The surface that the binder covered on its target, a bacterial Imm33-like domain-containing protein, was formed by β-strands and their adjoining loops. It presented aromatic and other nonpolar side chains, suited to close packing, alongside acidic ones able to pair with positive charges. All structures and changes in binding described here were computed, and none was measured in the laboratory.

The target sequence was: MADDPAALRTQQEALCARHGLQAVEPEEMVAVAMSTLGRMPIYGTRIALSEGDNVSWFFHCGEYSDADDFYQPLHAAHLSTYLPSVLPYLRLPPGARFIIDAAGYEDIWMA

The starting design, a helical minibinder of 90 residues, was: RSVLASLAPAMRRFIRLLPPGDAGVAVKFLSGRLSPRDRARLVRVFRRNAGRLSPEERRELLEAFRRNRERVLEIVSEEEYEEIVRALEQ

Computed backbone of the complex, before any changes:
């Protein structure tokens, strides 16, 4: 299923097109609040990269924490194992936000 | 679920404005998955956050709640419904 990279990229680009957005290549690294995995809903935020930064995507599940160690770096290639539900959204451009859950809730917007 | 479909646009705009700690219960409500234990939390979410909506957005959400009263009462009590409505009327 999600093991077809071309199909996934096509899905990601179609999602962007449906929202009138230009798809943007994801970085190799994302930030995931690993301690929150398994909770709902799932939040994604893509920020604009500053010079020297290599992470634009931040994902967490359920409640957010300001703790310095809330987010951990994760190679995007490992999202298929740890948080596959966010894969369709990875090409949304910087400024994108989403909230999704396992029961079909989906909300995507630009902040 | 589709039972809350006409409420969904206004409710999504509200959810987007919520602090992360408050959004989860609101999503559960809109998705038809609100547990009885979460009903009081939902009321507090509305009380704490109705002011984040513009007057127009608040009016739209209030109207959507009233149009969907019977469906909302399948999820929350009459008292909880009235408290939510009261929060949105402010």
């Amino acid at each position: 299923m999600a093991d077809d990279p071309a199909a996934l990229r096509t899905q990601q680009e179609a999602l962007c097109a449906r929202h009138g957005l230009q798809a943007v290549e994801p970085e190799e690294m994302v930030a995931v609040a690993m301690s929150t995995l398994g909770r709902m809903p799932i939040y994604g935020t893509r920020i604009a990269l500053s010079e020297g930064d290599n992470v634009s995507w931040f994902f967490h599940c359920g409640e957010y924490s300001d703790a310095d160690d809330f987010y951990q770096p994760l190679h995007a290639a490992h999202l298929s194992t740890y948080l596959p539900s966010v894969l369709p959204y990875l090409r949304l451009p910087p400024g994108a936000r989403f909230i999704i859950d396992a029961a079909g809730y989906e909300d995507i917007w630009m902040a | 679920r589709s039972v809350l479909a006409s409420l969904a646009p206004a409710m999504r705009r509200f959810i987007r404005l919520l602090p992360p700690g408050d959004a989860g219960v609101a999503v559960k409500f809109l998705s038809g998955r609100l547990s009885p234990r979460d009903r009081a939390r939902l009321v507090r979410v509305f009380r704490r956050n109705a002011g984040r909506l513009s007057p127009e957005e608040r009016r739209e959400l209030l109207e959507a709640f009233r149009r969907n009263r019977e469906r909302v009462l399948e999820i929350v009590s009459e008292e909880e419904y009235e408290e939510i409505v009261r929060a949105l009327e402010q």

In the starting model, Arg12 and Arg16 of the binder's first helix lay across target Tyr105, Asp107 and Trp109, while the second helix covered target Pro41, Tyr43, Tyr64 and Tyr105. Binder Arg33 and Arg41 formed salt bridges with target Asp101 and Glu63, respectively. Each mutant was made from, and compared with, the best design so far, termed the parent sequence.

The Arg12Ile/Pro20Trp mutant was predicted to lose affinity. Binder Arg12 had rested against target Tyr105 and Asp107, and Pro20, in the second helix, against target Tyr64. The mutant could not be placed reliably; either the loss of charge beside an aspartate or the bulk of tryptophan may have been responsible.

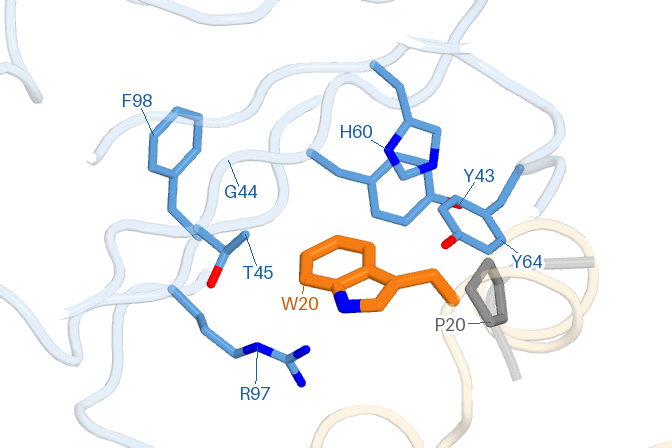
Pro20Trp is shown with the old side chain in gray, the new in orange and target residues, including Tyr43, His60 and Tyr64, in blue. Dashes in these pictures mark polar contacts in a single prediction; only those that persist from model to model count as bonds in the text.

The Gly24Leu swap was expected to leave the binder less able to bind. Gly24, in the second helix, had only grazed target Pro41 and Tyr43. No dependable binding arrangement emerged with leucine, which was perhaps too long for the available space.

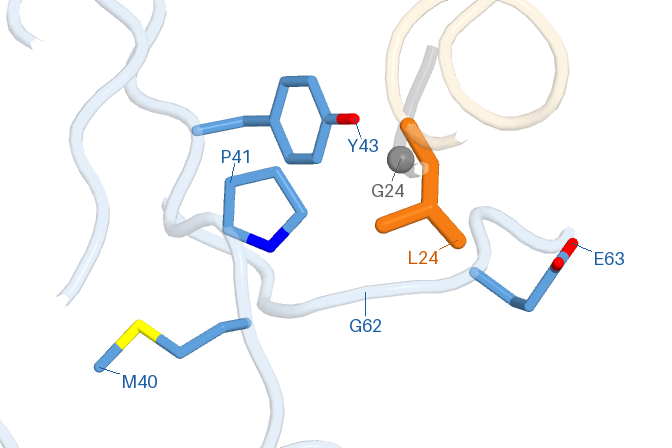
Gly24Leu is shown beside target Met40, Pro41 and Tyr43.

Arg12Leu, Val27Tyr and Arg33His together greatly worsened predicted binding. Val27 of the second helix had sat against target Pro41 and Tyr105, and Arg33, in the following loop, had paired with target Asp101. The new contacts were uncertain, but the swaps plausibly crowded a nonpolar patch while removing positive charge near target Asp101 and Asp107.

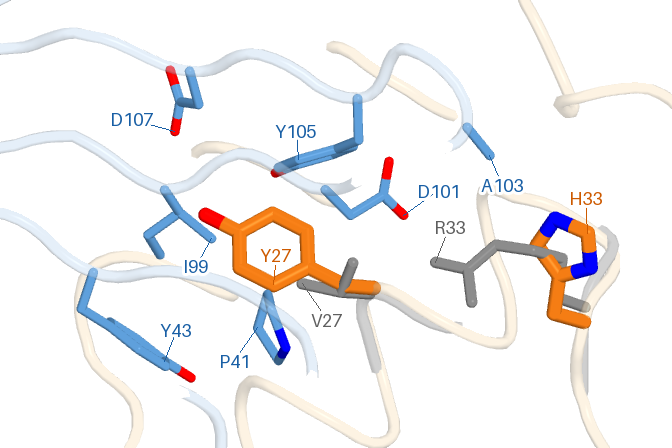
Val27Tyr and Arg33His are overlaid on the parent's pose, near target Pro41, Asp101 and Tyr105.

The Arg12Ala/Ile15Val/Arg33Pro mutant lost much of its predicted affinity and had no well-defined position on the target. Ile15, in the first helix, had made only glancing contact with target Ile99 and Tyr105. Removing the arginines that faced target Asp107 and Asp101 seemed a likelier cause than shortening it, although the swaps were not separated.

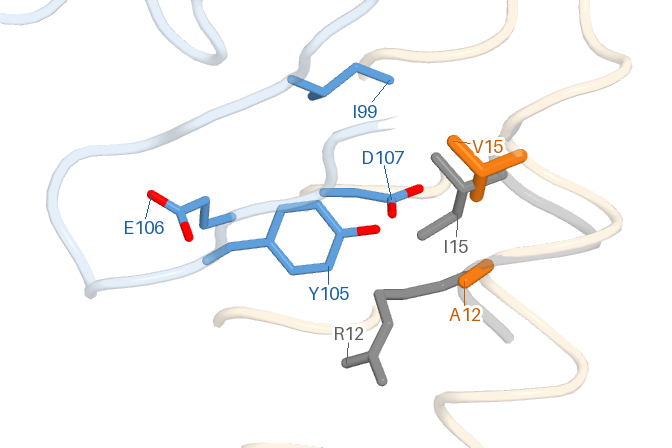
Arg12Ala and Ile15Val are shown with target Ile99, Tyr105 and Asp107.

The Arg12His/Ile15Arg/Arg16Ala mutant was expected to be far less able to bind. Binder Arg16 had formed a salt bridge with target Asp107 and leaned on Trp109. No reliable complex was obtained, possibly because the first helix had lost the arginines beside that aspartate and gained a charge facing nonpolar surface.

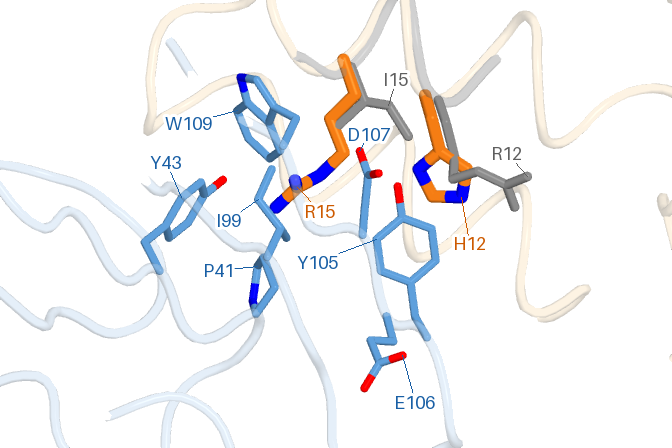
Arg12His and Ile15Arg are overlaid on the parent's pose, near target Ile99, Tyr105 and Asp107.

Combining Gly24Ala, Asp38Glu and Arg52Ser left predicted binding about the same. The alanine just brushed target Met40 and Pro41, and the other swaps, in the third helix, made no lasting contact. Binder Val27 gained contact with target Asp101, while Arg33 lost its salt bridge to that residue. The starting design remained the parent sequence.

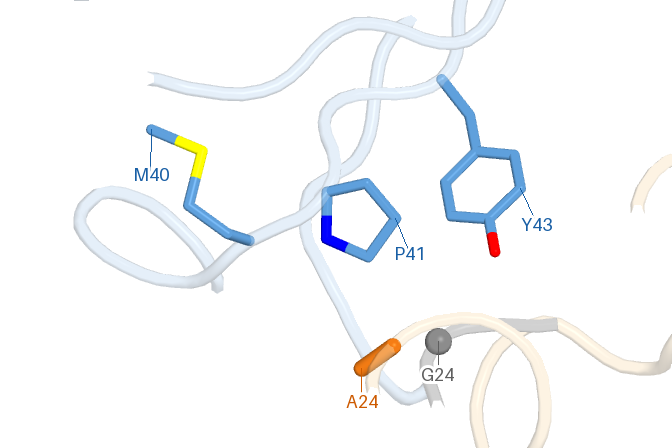
Gly24Ala is shown beside target Met40, Pro41 and Tyr43.

The Gly24Val/Asn49Tyr mutant gained predicted affinity and became the parent sequence. Valine settled against target Pro41, which glycine had scarcely reached, whereas position 49 in the third helix had no stable contact before or after. A compact branched side chain may have filled a space that leucine overfilled, though a contribution from Asn49Tyr could not be excluded.

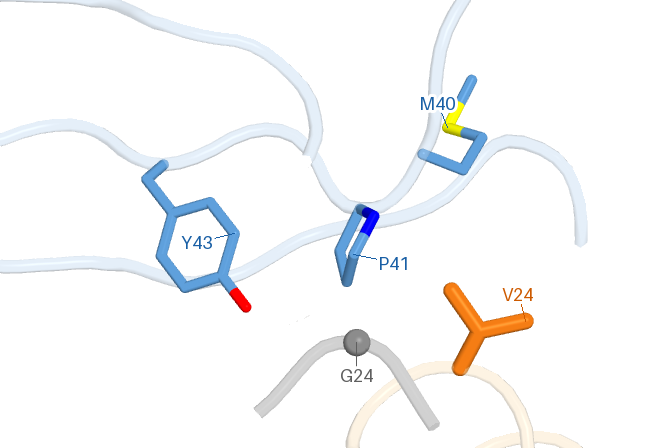
Gly24Val is shown beside target Met40, Pro41 and Tyr43.

The Arg41Gln swap was expected to leave the binder much less able to bind. In this parent, third-helix Arg41 no longer held a steady contact with the target, and the mutant could not be positioned with confidence. The contacts therefore did not explain the loss.

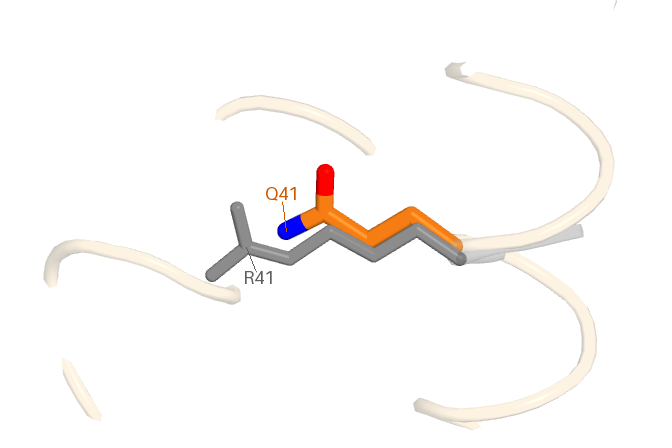
Arg41Gln is overlaid on the parent's pose, with no target residue near enough to draw.

Arg12Lys, Ile15Val and Val27Leu together sharply worsened computed binding, leaving the complex poorly defined. Each of the original residues had touched target Tyr105, and Arg12 had also met target Asp107. Since the swaps preserved charge and nonpolar character, the result suggested that side-chain shape mattered around this tyrosine.

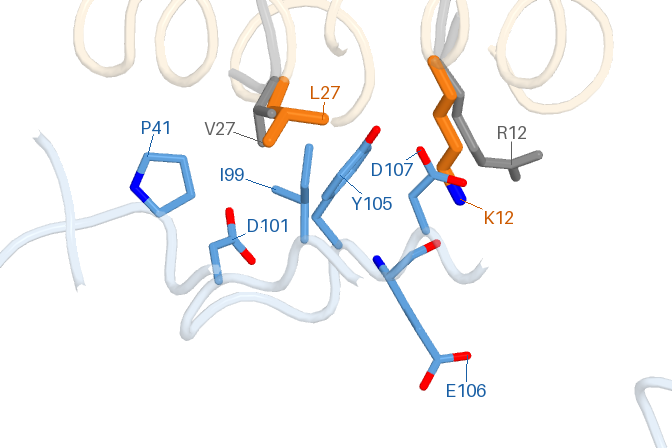
Arg12Lys and Val27Leu are overlaid on the parent's pose, near target Pro41, Tyr105 and Asp107.

The Ile15Phe/Val27Lys mutant suffered a large predicted loss of affinity. Both aliphatic residues had lain against target Tyr105, and their replacements gave no trustworthy arrangement. A rigid ring may have been too large there, and a lysine would have been costly to bury.

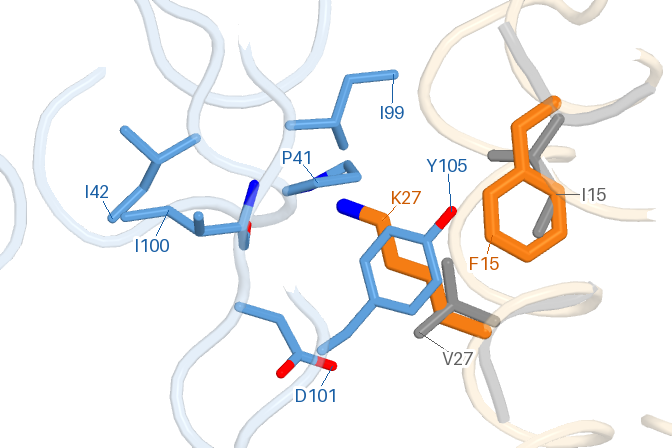
Val27Lys and Ile15Phe are overlaid on the parent's pose, near target Ile99, Asp101 and Tyr105.

The Ser2Leu/Arg41Gln/Leu62Ala mutant was expected to be better able to bind, and all three swaps were carried forward. These positions, in the N-terminal loop, third helix and fourth helix, made no persistent target contact before or after. Elsewhere, binder Arg1 came against target Gly104, and binder Arg12 left target Tyr105. These changes did not clearly explain the gain, but Arg41Gln, damaging alone, was evidently tolerated in this combination.

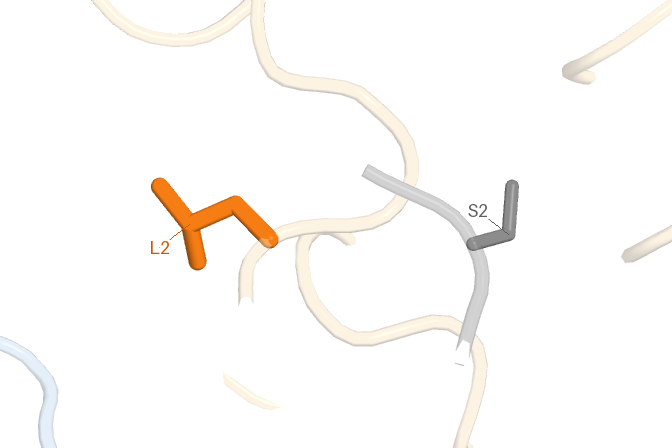
Ser2Leu is shown with the old binder overlaid on the new pose and no target residue near enough to draw.

Val45Ala greatly improved predicted binding and entered the parent sequence. Neither residue at this third-helix position engaged the target steadily, but the binder shifted. Its Leu2 now formed a backbone-to-backbone hydrogen bond with target Ala103 and nestled against Ala103 and Tyr105. Binder Arg1 released target Gly104, and binder Pro20 left target Gly62 and Glu63. The smaller side chain presumably acted indirectly, perhaps by altering how the helices packed.

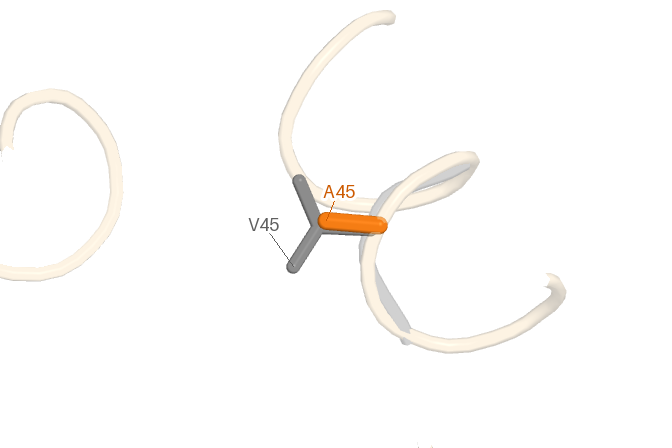
Val45Ala is shown with the old binder overlaid on the new pose and no target residue near enough to draw.

The Leu2Phe/Val24Met mutant was predicted to lose much of its affinity and could not be placed securely. Binder Leu2 had fitted against target Ala103 and Tyr105, and binder Val24 against target Pro41, Tyr43 and His60. Both replacements were nonpolar but larger, suggesting that at least one site had little room to spare.

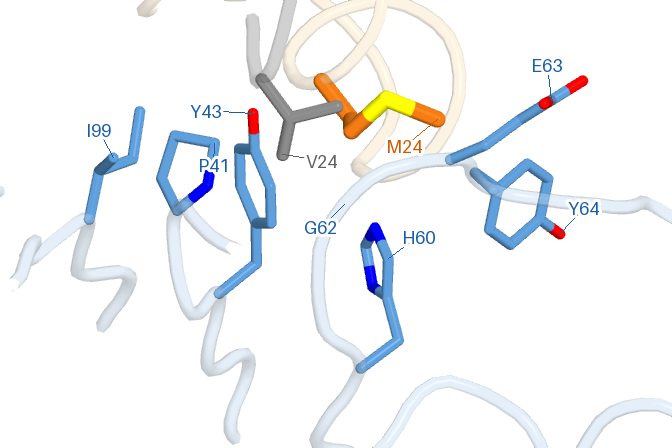
Val24Met is shown with target Pro41, Tyr43 and His60.

The Leu2Val/Pro20Thr mutant was expected to be far less able to bind. Valine only skimmed target Ala103, Gly104 and Tyr105, without the backbone hydrogen bond, perhaps because it lacked leucine's reach. Threonine kept proline's contact with target Tyr43 and added Gly62 and Glu63. However, binder Ala23 and Val24 came away from Tyr43, and binder Arg12 lost its salt bridge to target Asp107.

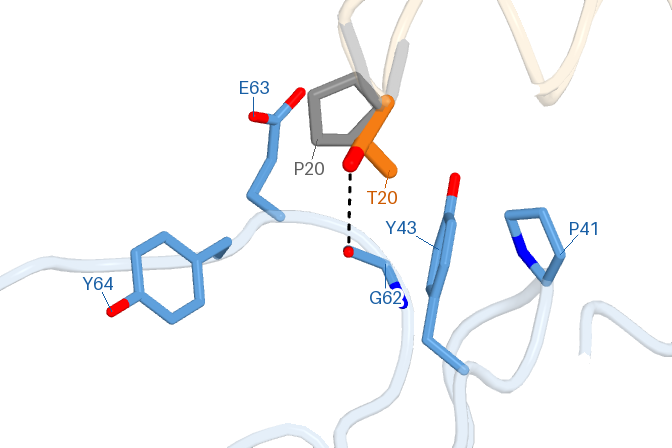
Pro20Thr is shown near target Tyr43, Gly62 and Glu63, with the old binder overlaid on the new pose.

Pairing Leu18Phe with Ser31Thr severely worsened modelled binding, and no credible arrangement remained. Binder Leu18, in a loop, had lightly touched target Arg97, and Ser31, in the second helix, had grazed target Asp101 and Ala103. Both swaps added bulk, but such marginal contacts did not account for the size of the loss.

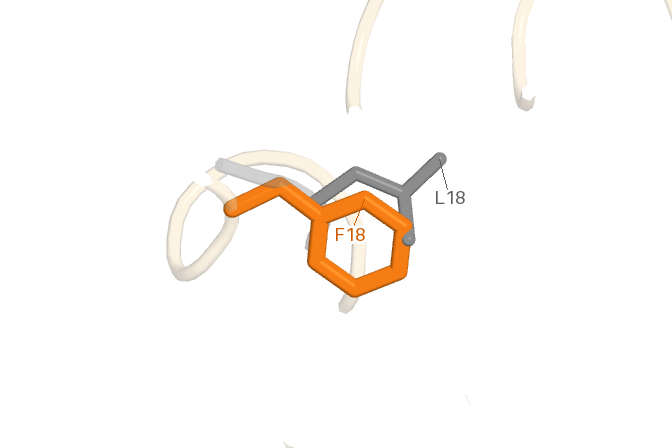
Leu18Phe is shown with no target residue near enough to draw.

The Arg67Ala mutant roughly kept its predicted affinity, and the parent sequence was retained. Neither side chain at this fourth-helix position made a lasting target contact, consistent with this charge contributing little to the interface.

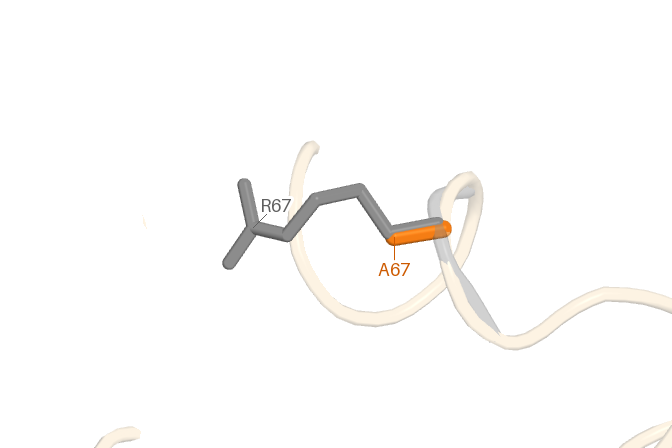
Arg67Ala is shown with no target residue near enough to draw.

The Pro20Ile/Val27Tyr mutant was expected to be much less able to bind. Binder Pro20 had rested on target Tyr43, and binder Val27 among target Pro41, Ile99, Asp101 and Tyr105. The new contacts could not be established. Tyrosine was probably too large for this site, although Val27Tyr was never tested alone.

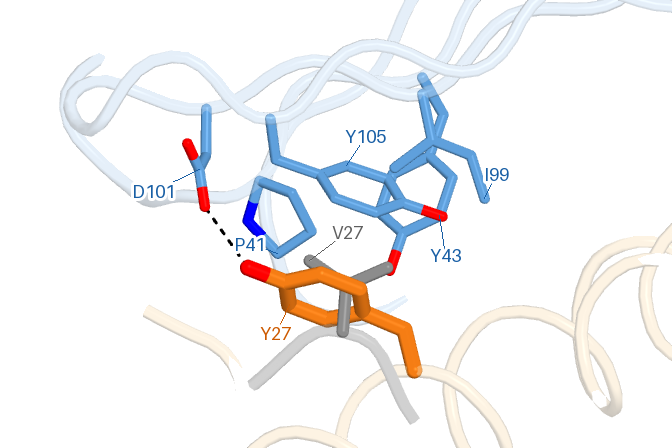
Val27Tyr is shown among target Pro41, Ile99, Asp101 and Tyr105.

The best design overall carried Ser2Leu, Gly24Val, Arg41Gln, Val45Ala, Asn49Tyr and Leu62Ala. It was predicted to bind far better than the starting design, through a confidently modelled interface.

Its sequence was: RLVLASLAPAMRRFIRLLPPGDAVVAVKFLSGRLSPRDRAQLVRAFRRYAGRLSPEERRELAEAFRRNRERVLEIVSEEEYEEIVRALEQ

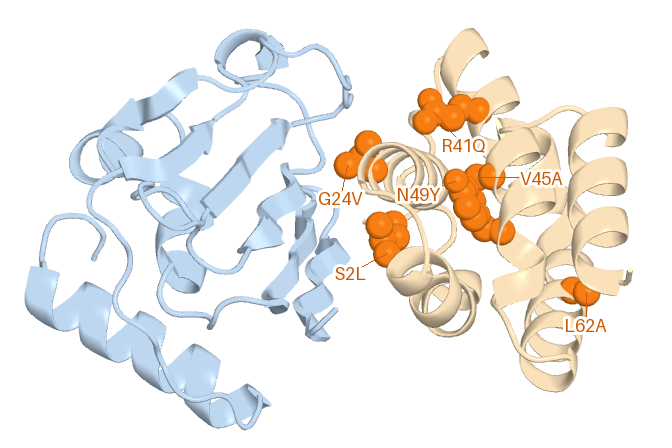
The final complex is shown with the target in pale blue, the binder in pale orange and the side chains that differ from the start as orange spheres.

Taken together, the predictions favored a closely fitted nonpolar center bordered by positive charge. Binder Leu2, Ile15, Val27 and Leu30 gathered around target Tyr105, with the backbone of Leu2 bonded to target Ala103. The compact Pro20, Ala23 and Val24 covered target Tyr43, and both valines met target Pro41. Around this center, binder Arg12 and Arg16 paired with target Asp107, binder Arg33 with target Asp101, and binder Arg37 with target Glu63.

The predictions disfavored long side chains at binder position 24, larger or charged ones at 15 and 27, and replacement of Leu2, Pro20 or the arginines at 12, 16 and 33, although most of this evidence came from combined swaps. They favored arginines facing the target's acidic residues, modest aliphatic side chains against its tyrosines, and alanine at position 45, which appeared to help seat the binder from outside the interface.